The target is a zinc-finger domain-containing protein from Chloroflexota: MQKVMMMLSNTQEVEMTCDEVFAVLDQFAELAARGEDVSHLMPLVKHHLDMCPDCQEEYKVLESIVQNIA

The starting binder is an antibody Fv: VH: EVQLVESGGGVVQPGRSLRLSCAASGFTFSLYAMHWVRQAPGKGLEWVAVIGAIIGRKYYADSVKGRFTISRDNSKSTLYLQMNNLRAEDTAVYYCARNPLPDGPDTLRYLYYIDYWGQGTLVTVSS VL: QSVLTQPPSVSAAPGQKVTISCSGSSSNIGRYDVSWYQQLPGTAPKLLIYDNNKRPSGIPDRFSGSKSGTSATLGITGLQTGDEADYYCGTLDGSPFRAVFGGGTKLTVL

Predicted starting complex, target first:
């Protein structure tokens, strides 16, 4: 069930909802702040953030919190 | 070695409150979303609540929403469940449970499931 | 009634194979990955299968999982008396967004 990201692929990808993204956004932000490759580990979250301005705003708030805790 | 140790269970009257604690060790507590799951005597598992690692988004089962509050103190590696207005149907063993970190890009698997469970603490609500 | 339906019990002899079903809907198993938990008598549950068909370290390969449509199946081969336990499927539900468990299946090894 591994999807391959291909420039010419027509394979349908699973889209996350905002609720699903919010449920794991803390993990995404913390892993990113620790230097993990979150685009590889959590690609559906990354895709959603690229496409959803409201979720991107929430991520920016969370990113700020994670950086200030460190 | 991952360890989760619940405490704070006991016998209480309906309408009263109780606070459960879960002491976590053997992992970086602040990275992990954490759950409470309960099991009434002789019954199946029922998910109760989850809290996120950092900002701490909280989600609750409908059966406890408005009465229970999940919280955490990352500096003490401790998870809490504040249970208010207890009812007889809240009688159960309450388990502390850890949500794993993502380990690869497959599908929606970085959403909620449980990789480690504590041994549980019994809450009995009776007159 | 659980949103995920499991048979209440199954049984088989030592050395045989058994399967345990978990039936859901498009809002749960049809969208989200399934996990399975083993609960030995008098103990806490333990993760047995995650991501539909993956085993954590330490779980022998005679335990297997699969998912098709809105149903999931746990398979156990080479049954041993130590496999007597309750087995639960778990997943998310999106309507409303929450974690859910099946009602549990008691496995008896005759």
């Amino acid at each position: 069930m591994q999807k391959v990201m291909m420039m010419l692929s027509n394979t349908q990808e699973v889209e996350m909802t905002c609720d699903e993204v919010f449920a794991v956004l803390d993990q995404f932000a913390e892993l990113a702040a620790r230097g993990e490759d979150v685009s590889h580990l959590m690609p559906l979250v990354k895709h959603h953030l690229d496409m959803c301005p409201d979720c991107q705003e929430e991520y920016k708030v969370l990113e700020s919190i994670v950086q200030n805790i460190a | 070695e991952v360890q989760l140790v619940e405490s704070g269970g006991g016998v209480v009257q309906p309408g009263r409150s109780l606070r459960l604690s879960c002491a976590a060790s053997g992992f970086t507590f602040s990275l992990y979303a954490m759950h409470w799951v309960r099991q009434a005597p002789g019954k199946g598992l029922e998910w109760v609540a989850v809290i996120g690692a950092i900002i701490g988004r909280k989600y609750y089962a409908d059966s406890v929403k408005g009465r229970f509050t999940i919280s955490r103190d990352n500096s003490k590696s401790t998870l809490y469940l504040q249970m208010n207005n207890l009812r007889a149907e809240d009688t159960a063993v309450y388990y502390c449970a850890r949500n794993p970190l993502p380990d690869g890009p497959d599908t929606l698997r970085y959403l909620y499931y449980i990789d480690y469970w504590g041994q549980g603490t019994l809450v009995t609500v009776s007159s | 009634q659980s949103v995920l339906t499991q048979p209440p019990s199954v049984s088989a002899a030592p050395g045989q194979k058994v399967t345990i079903s978990c039936s859901g809907s498009s809002s749960n198993i049809g969208r989200y990955d399934v996990s399975w938990y083993q609960q030995l008598p008098g103990t806490a549950p333990k993760l047995l299968i995650y991501d539909n068909n993956k085993r954590p370290s330490g779980i022998p390969d005679r335990f297997s999982g699969s998912k098709s449509g809105t149903s999931a199946t746990l398979g156990i081969t080479g049954l041993q008396t130590g496999d007597e336990a309750d087995y639960y499927c778990g997943t998310l539900d999106g309507s409303p967004f929450r974690a859910v468990f099946g009602g549990g299946t008691k496995l008896t090894v005759l």

The site is mostly helical. It combines acidic residues (Glu20, Asp26, Glu30, Glu58) with nonpolar ones (Met16, Ala23, Leu31, Met42, Leu44, Leu62, Ile69) and the basic Arg34. Numbering runs sequentially along each chain, and residues labelled heavy-chain or light-chain are the antibody's. All structures and binding outcomes here are computed, not measured.

As a variant of the starting antibody, heavy-chain Ile54Arg is predicted to be a weaker binder. This CDR-H2 isoleucine lies against target Glu30 and Ile69, whereas the variant cannot be placed reliably. Arginine might pair with the glutamate, but a long, charged side chain is probably a poor substitute for compact nonpolar packing. The starting antibody remains the working design.

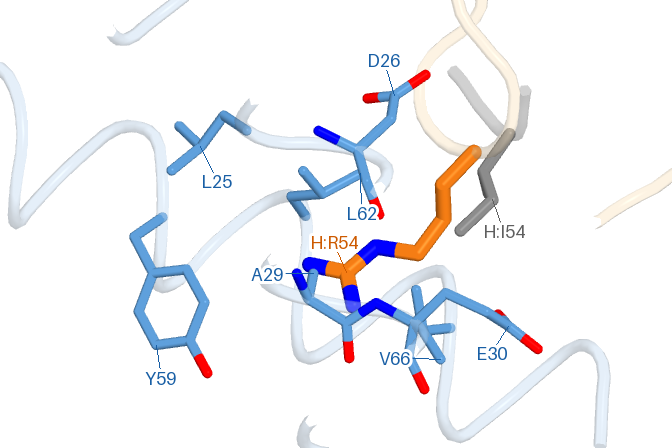
Heavy-chain Ile54Arg overlaid on the earlier pose near target Asp26, Glu30 and Val66, with the old side chain gray, the new one orange and target residues blue. Throughout, dashed lines are the polar contacts of just the one model drawn; some don't hold up in repeat predictions, and the text doesn't count them.

It seems from the prediction that the heavy-chain Ile55His variant binds less strongly than the working design. The isoleucine rests on target Asp26 and Leu62; with histidine, no dependable arrangement emerges. A flat, polar ring presumably fits the leucine less well, and Ile55 stays.

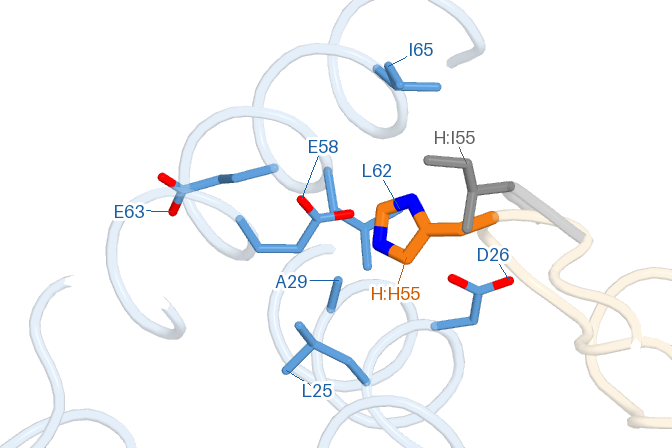
Heavy-chain Ile55His overlaid on the earlier pose near target Asp26 and Leu62.

Light-chain Phe97Tyr renders the antibody more potent at binding in the model. Both rings pack against target Ala23 from CDR-L3, and heavy-chain Ile55 gains contact with target Glu30. The added hydroxyl has no evident partner, so the contacts do not fully explain the gain. Tyr97 joins the working design.

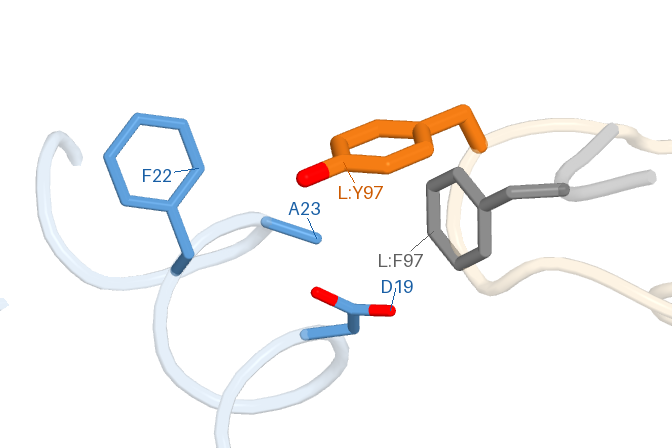
Light-chain Phe97Tyr near target Asp19, Phe22 and Ala23, with the old binder overlaid on the new pose.

By the model's reckoning, heavy-chain Ile54Tyr with heavy-chain Tyr110Glu makes a much weaker binder. In the working design, Ile54 packs on target Glu30 and Ile69 and hydrogen-bonds to Glu30 through its backbone, while Tyr110 in CDR-H3 covers target Met42 and Val45. The variant's placement is uncertain. Crowding at 54 or a charge against nonpolar surface at 110 could be responsible, and neither change is kept.

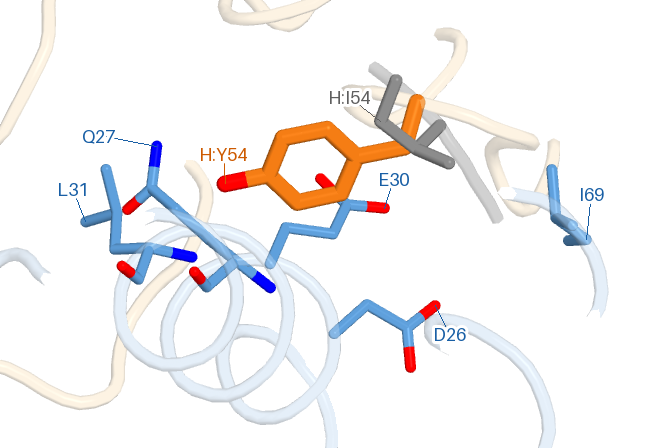
Heavy-chain Ile54Tyr overlaid on the earlier pose near target Glu30 and Ile69.

Following heavy-chain Leu31Tyr and Leu108Phe together, the complex is predicted to be more stable. Tyr31 in CDR-H1 packs on target Arg34, as the leucine did. Position 108 in CDR-H3 shifts from target Leu44 to Met16, and light-chain Tyr97 loses its packing on target Ala23. Aromatic rings pair well with both arginine and methionine, so either change could supply the benefit. Both are carried forward.

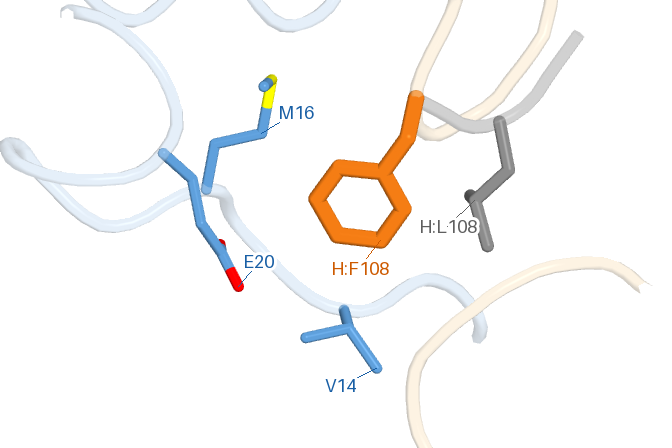
Heavy-chain Leu108Phe near target Val14, Met16 and Glu20, with the old binder overlaid on the new pose.

As a variant of this new working design, heavy-chain Tyr31Glu plus Phe108Met is expected to be a far weaker binder. The rings that met target Arg34 and Met16 are both gone, and the model finds no convincing fit. Flexible side chains may pack less well here, although the two effects cannot be separated. Both rings stay.

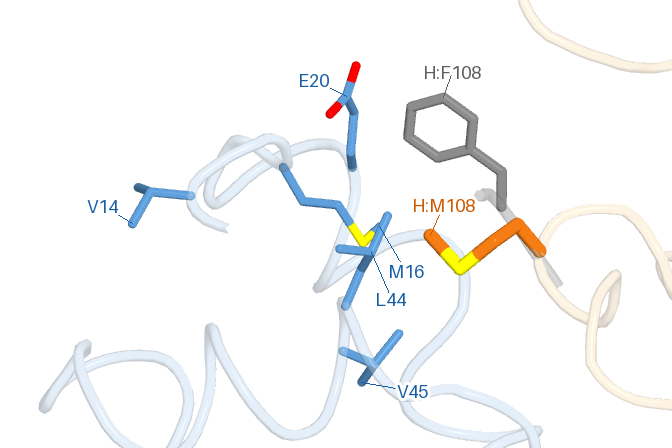
Heavy-chain Phe108Met near target Met16, Leu44 and Val45.

The heavy-chain Pro102Tyr variant seems, in the model, to bind far less strongly than the working design. This CDR-H3 proline packs on target Gln27 and Leu31. Tyrosine keeps Leu31 and reaches target Leu41, while heavy-chain Leu101 takes over Gln27. The contacts alone do not explain the loss; proline may be holding the loop in a useful shape, and it is retained.

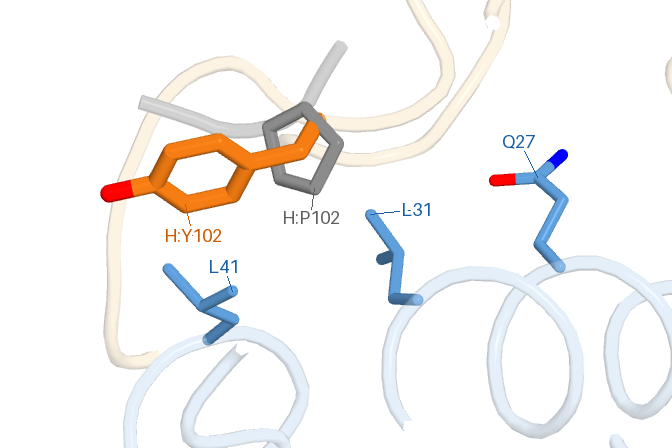
Heavy-chain Pro102Tyr near target Gln27, Leu31 and Leu41.

Light-chain Tyr32Arg renders the antibody much less potent at binding, according to the prediction. The CDR-L1 tyrosine both packs against target Glu20 and hydrogen-bonds to it, while the arginine variant has no well-defined pose. Light-chain Arg31 already forms a salt bridge with that glutamate, so a second positive charge may add little and cost the ring's fit. Tyr32 stays.

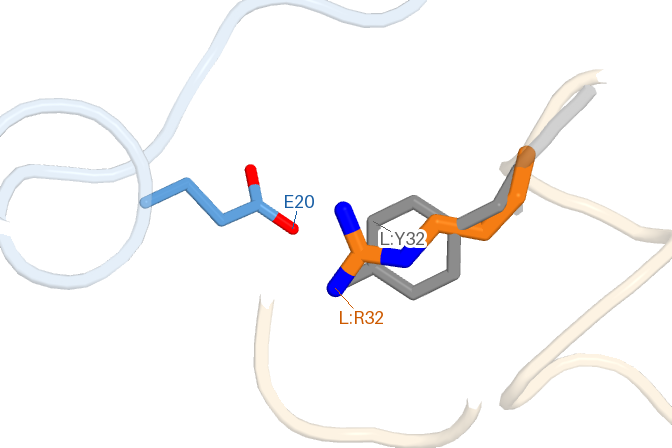
Light-chain Tyr32Arg overlaid on the earlier pose beside target Glu20.

By the model's reckoning, heavy-chain Tyr31Asp is a far weaker binder than the working design. Aspartate could in principle form a salt bridge with target Arg34, yet the tyrosine's packing gives way to an uncertain placement. Together with the glutamate variant, this suggests that covering Arg34 matters more than matching its charge. The change is dropped.

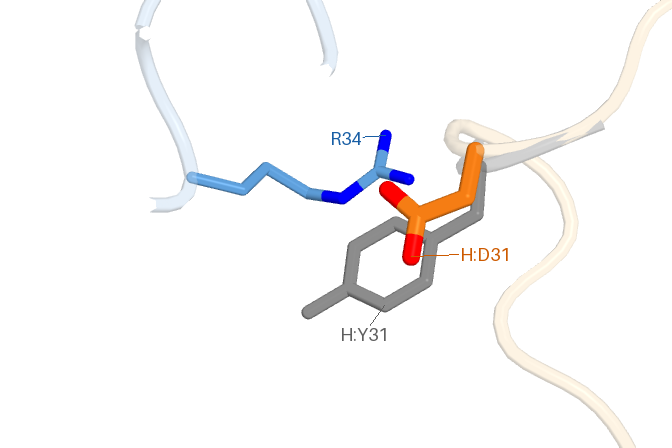
Heavy-chain Tyr31Asp overlaid on the earlier pose beside target Arg34.

Following heavy-chain Leu101Tyr and light-chain Tyr32Phe, the modelled complex is much less stable. Leu101 only grazes target Leu31 and Arg34, whereas Tyr32 packs on and hydrogen-bonds to target Glu20. No reliable pose results. Phenylalanine lacks the hydroxyl for that bond, but added bulk at 101 could also be at fault. Neither change is adopted.

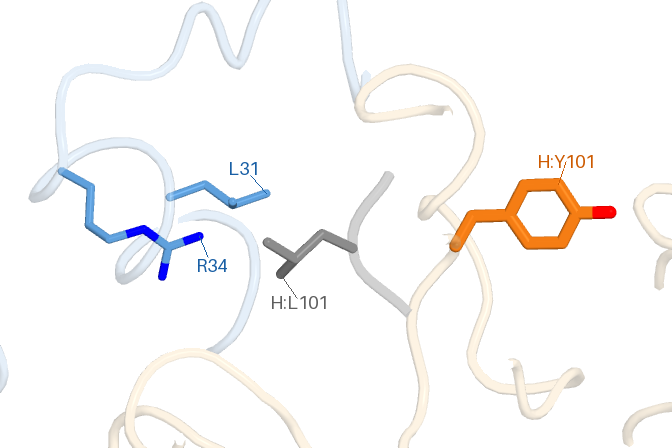
Heavy-chain Leu101Tyr overlaid on the earlier pose near target Leu31 and Arg34.

As a variant of the working design, heavy-chain Pro102Asn is predicted to be a much weaker binder. The proline's packing on target Gln27 and Leu31 gives way to no clear binding arrangement. Since a large aromatic and a small polar residue both fare badly, proline's compact ring and restricted backbone are probably what suit this position. Pro102 remains.

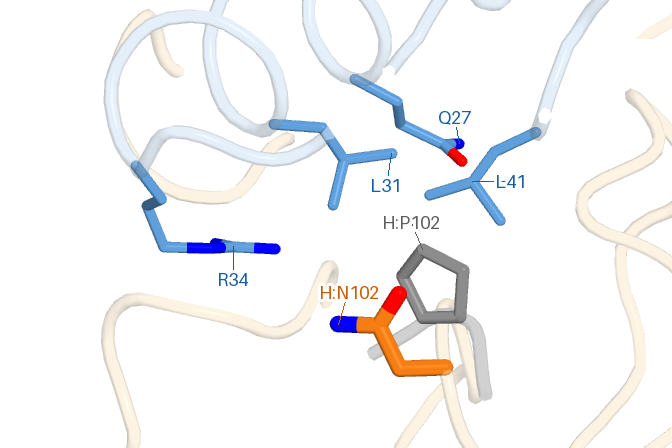
Heavy-chain Pro102Asn near target Gln27, Leu31 and Arg34.

The heavy-chain Ala53Gly variant appears in the prediction to bind more strongly than the working design. Either residue only brushes target Glu30, while elsewhere heavy-chain Leu111 picks up packing on target Val24. Glycine may let CDR-H2 settle more comfortably, though the local contacts show no cause. Gly53 enters the working design.

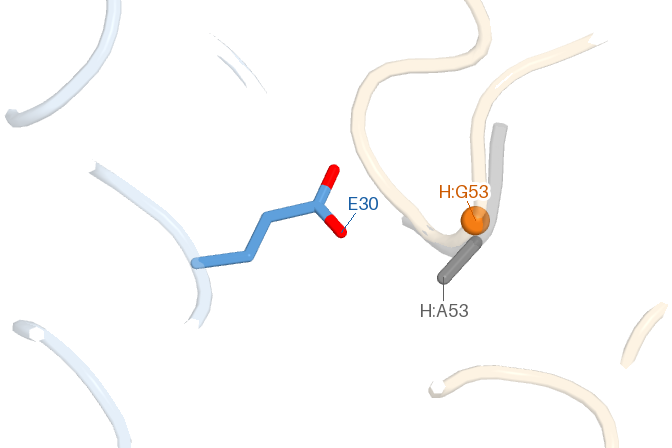
Heavy-chain Ala53Gly beside target Glu30.

Heavy-chain Thr107Leu with light-chain Arg31His renders the modelled antibody far less potent at binding. Leucine packs on target Leu44, which threonine hardly reached, and light-chain Tyr97 regains target Ala23. Histidine, however, gives up arginine's salt bridge to target Glu20 and its hydrogen bond to the target Glu15 backbone. Light-chain Tyr32 also stops packing on Glu20, and heavy-chain Tyr112 loses its bond to the Ala23 backbone. The lost polar contacts plausibly outweigh the new packing, and both changes are discarded.

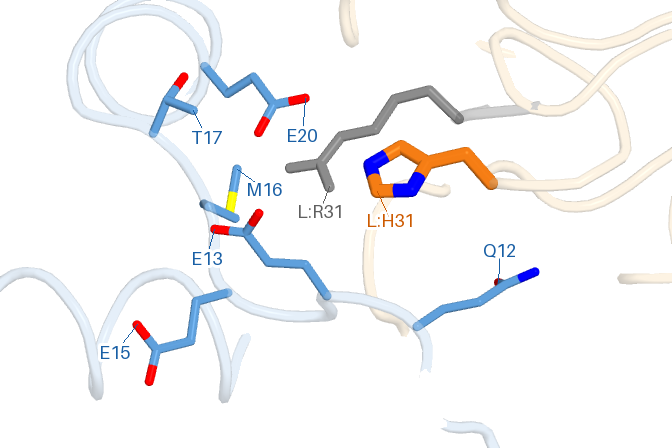
Light-chain Arg31His near target Glu15, Met16 and Glu20.

By the model's reckoning, light-chain Arg31Ala alone gives a far weaker binder than the working design. Alanine makes no lasting contact in place of the bonds to target Glu15 and Glu20, and neighboring light-chain Tyr32 loses both its interactions with Glu20. The arginine thus appears to steady its neighbor as well as supply a charge, and it stays.

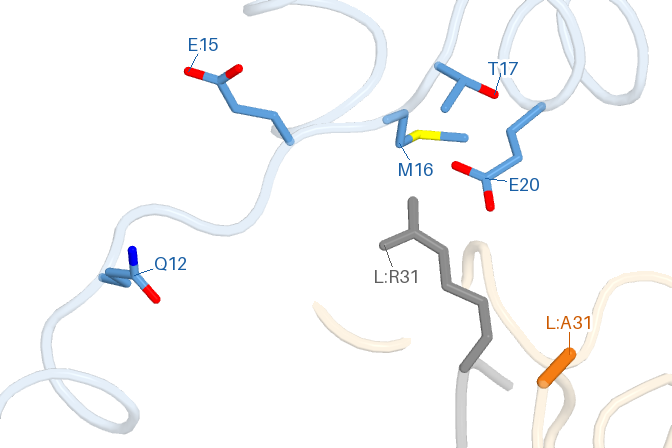
Light-chain Arg31Ala near target Glu15, Thr17 and Glu20.

Following light-chain Arg31Lys and Tyr97Gln, the complex is computed to be less stable. Lysine keeps the salt bridge to target Glu20 but not the bond to the Glu15 backbone. Glutamine packs on target Ala23, which the tyrosine was scarcely touching. Heavy-chain Pro105 gains target His40, but heavy-chain Pro102, Phe108 and Leu111 lose target Met42, Met16 and Val24, respectively. The retained charge may explain why the loss is milder than with histidine or alanine, although the second change clouds the comparison. Neither is kept.

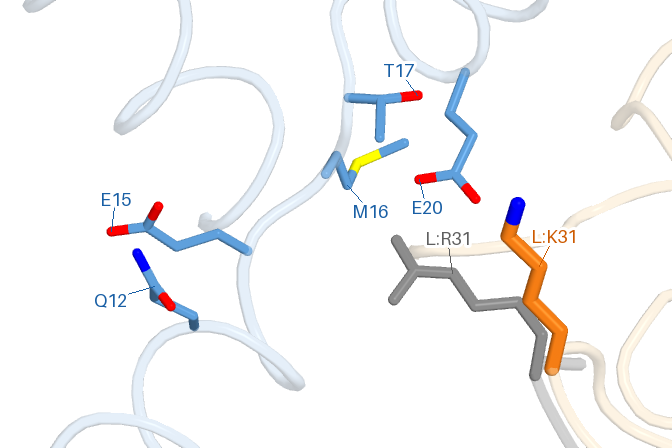
Light-chain Arg31Lys near target Glu15, Thr17 and Glu20.

The best design overall carries heavy-chain Leu31Tyr, Ala53Gly and Leu108Phe with light-chain Phe97Tyr. It is predicted to bind far better than the starting antibody, with moderate confidence in the modelled interface.

Its sequence is: VH: EVQLVESGGGVVQPGRSLRLSCAASGFTFSYYAMHWVRQAPGKGLEWVAVIGGIIGRKYYADSVKGRFTISRDNSKSTLYLQMNNLRAEDTAVYYCARNPLPDGPDTFRYLYYIDYWGQGTLVTVSS VL: QSVLTQPPSVSAAPGQKVTISCSGSSSNIGRYDVSWYQQLPGTAPKLLIYDNNKRPSGIPDRFSGSKSGTSATLGITGLQTGDEADYYCGTLDGSPYRAVFGGGTKLTVL

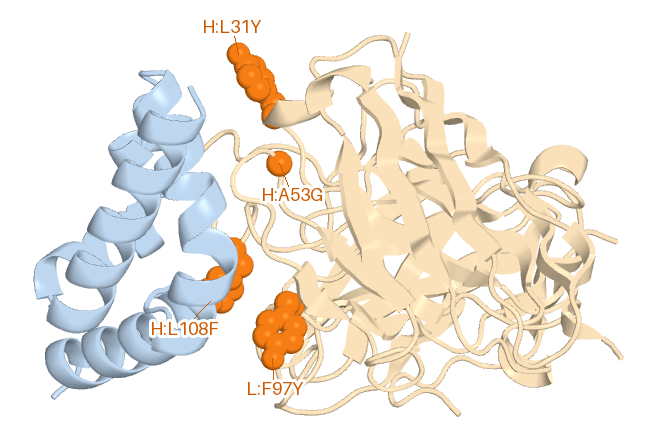
The whole final complex, with the target pale blue, the antibody pale orange and side chains that differ from the start as orange spheres.

Against this target, the predictions favor broad nonpolar packing supported by a few precise polar contacts. In the heavy chain, they favor isoleucines at 54 and 55 over target Glu30, Leu62 and Ile69, with glycine at 53 and proline at 102 against target Leu31. Heavy-chain aromatics are favored at 31, facing target Arg34, and at 108 and 110, covering the patch of target Met16, Met42, Leu44 and Val45, though the evidence for 108 and 110 comes only from paired changes. Heavy-chain Arg57 bridges to target Glu58, but no design varies it.

In the light chain, the predictions favor arginine at 31 and tyrosine at 32, which together hold target Glu20, and tyrosine over phenylalanine at 97. They disfavor shortening that arginine, replacing the CDR-H3 proline at 102, and trading a well-packed side chain for a charged one merely because an opposite charge lies nearby.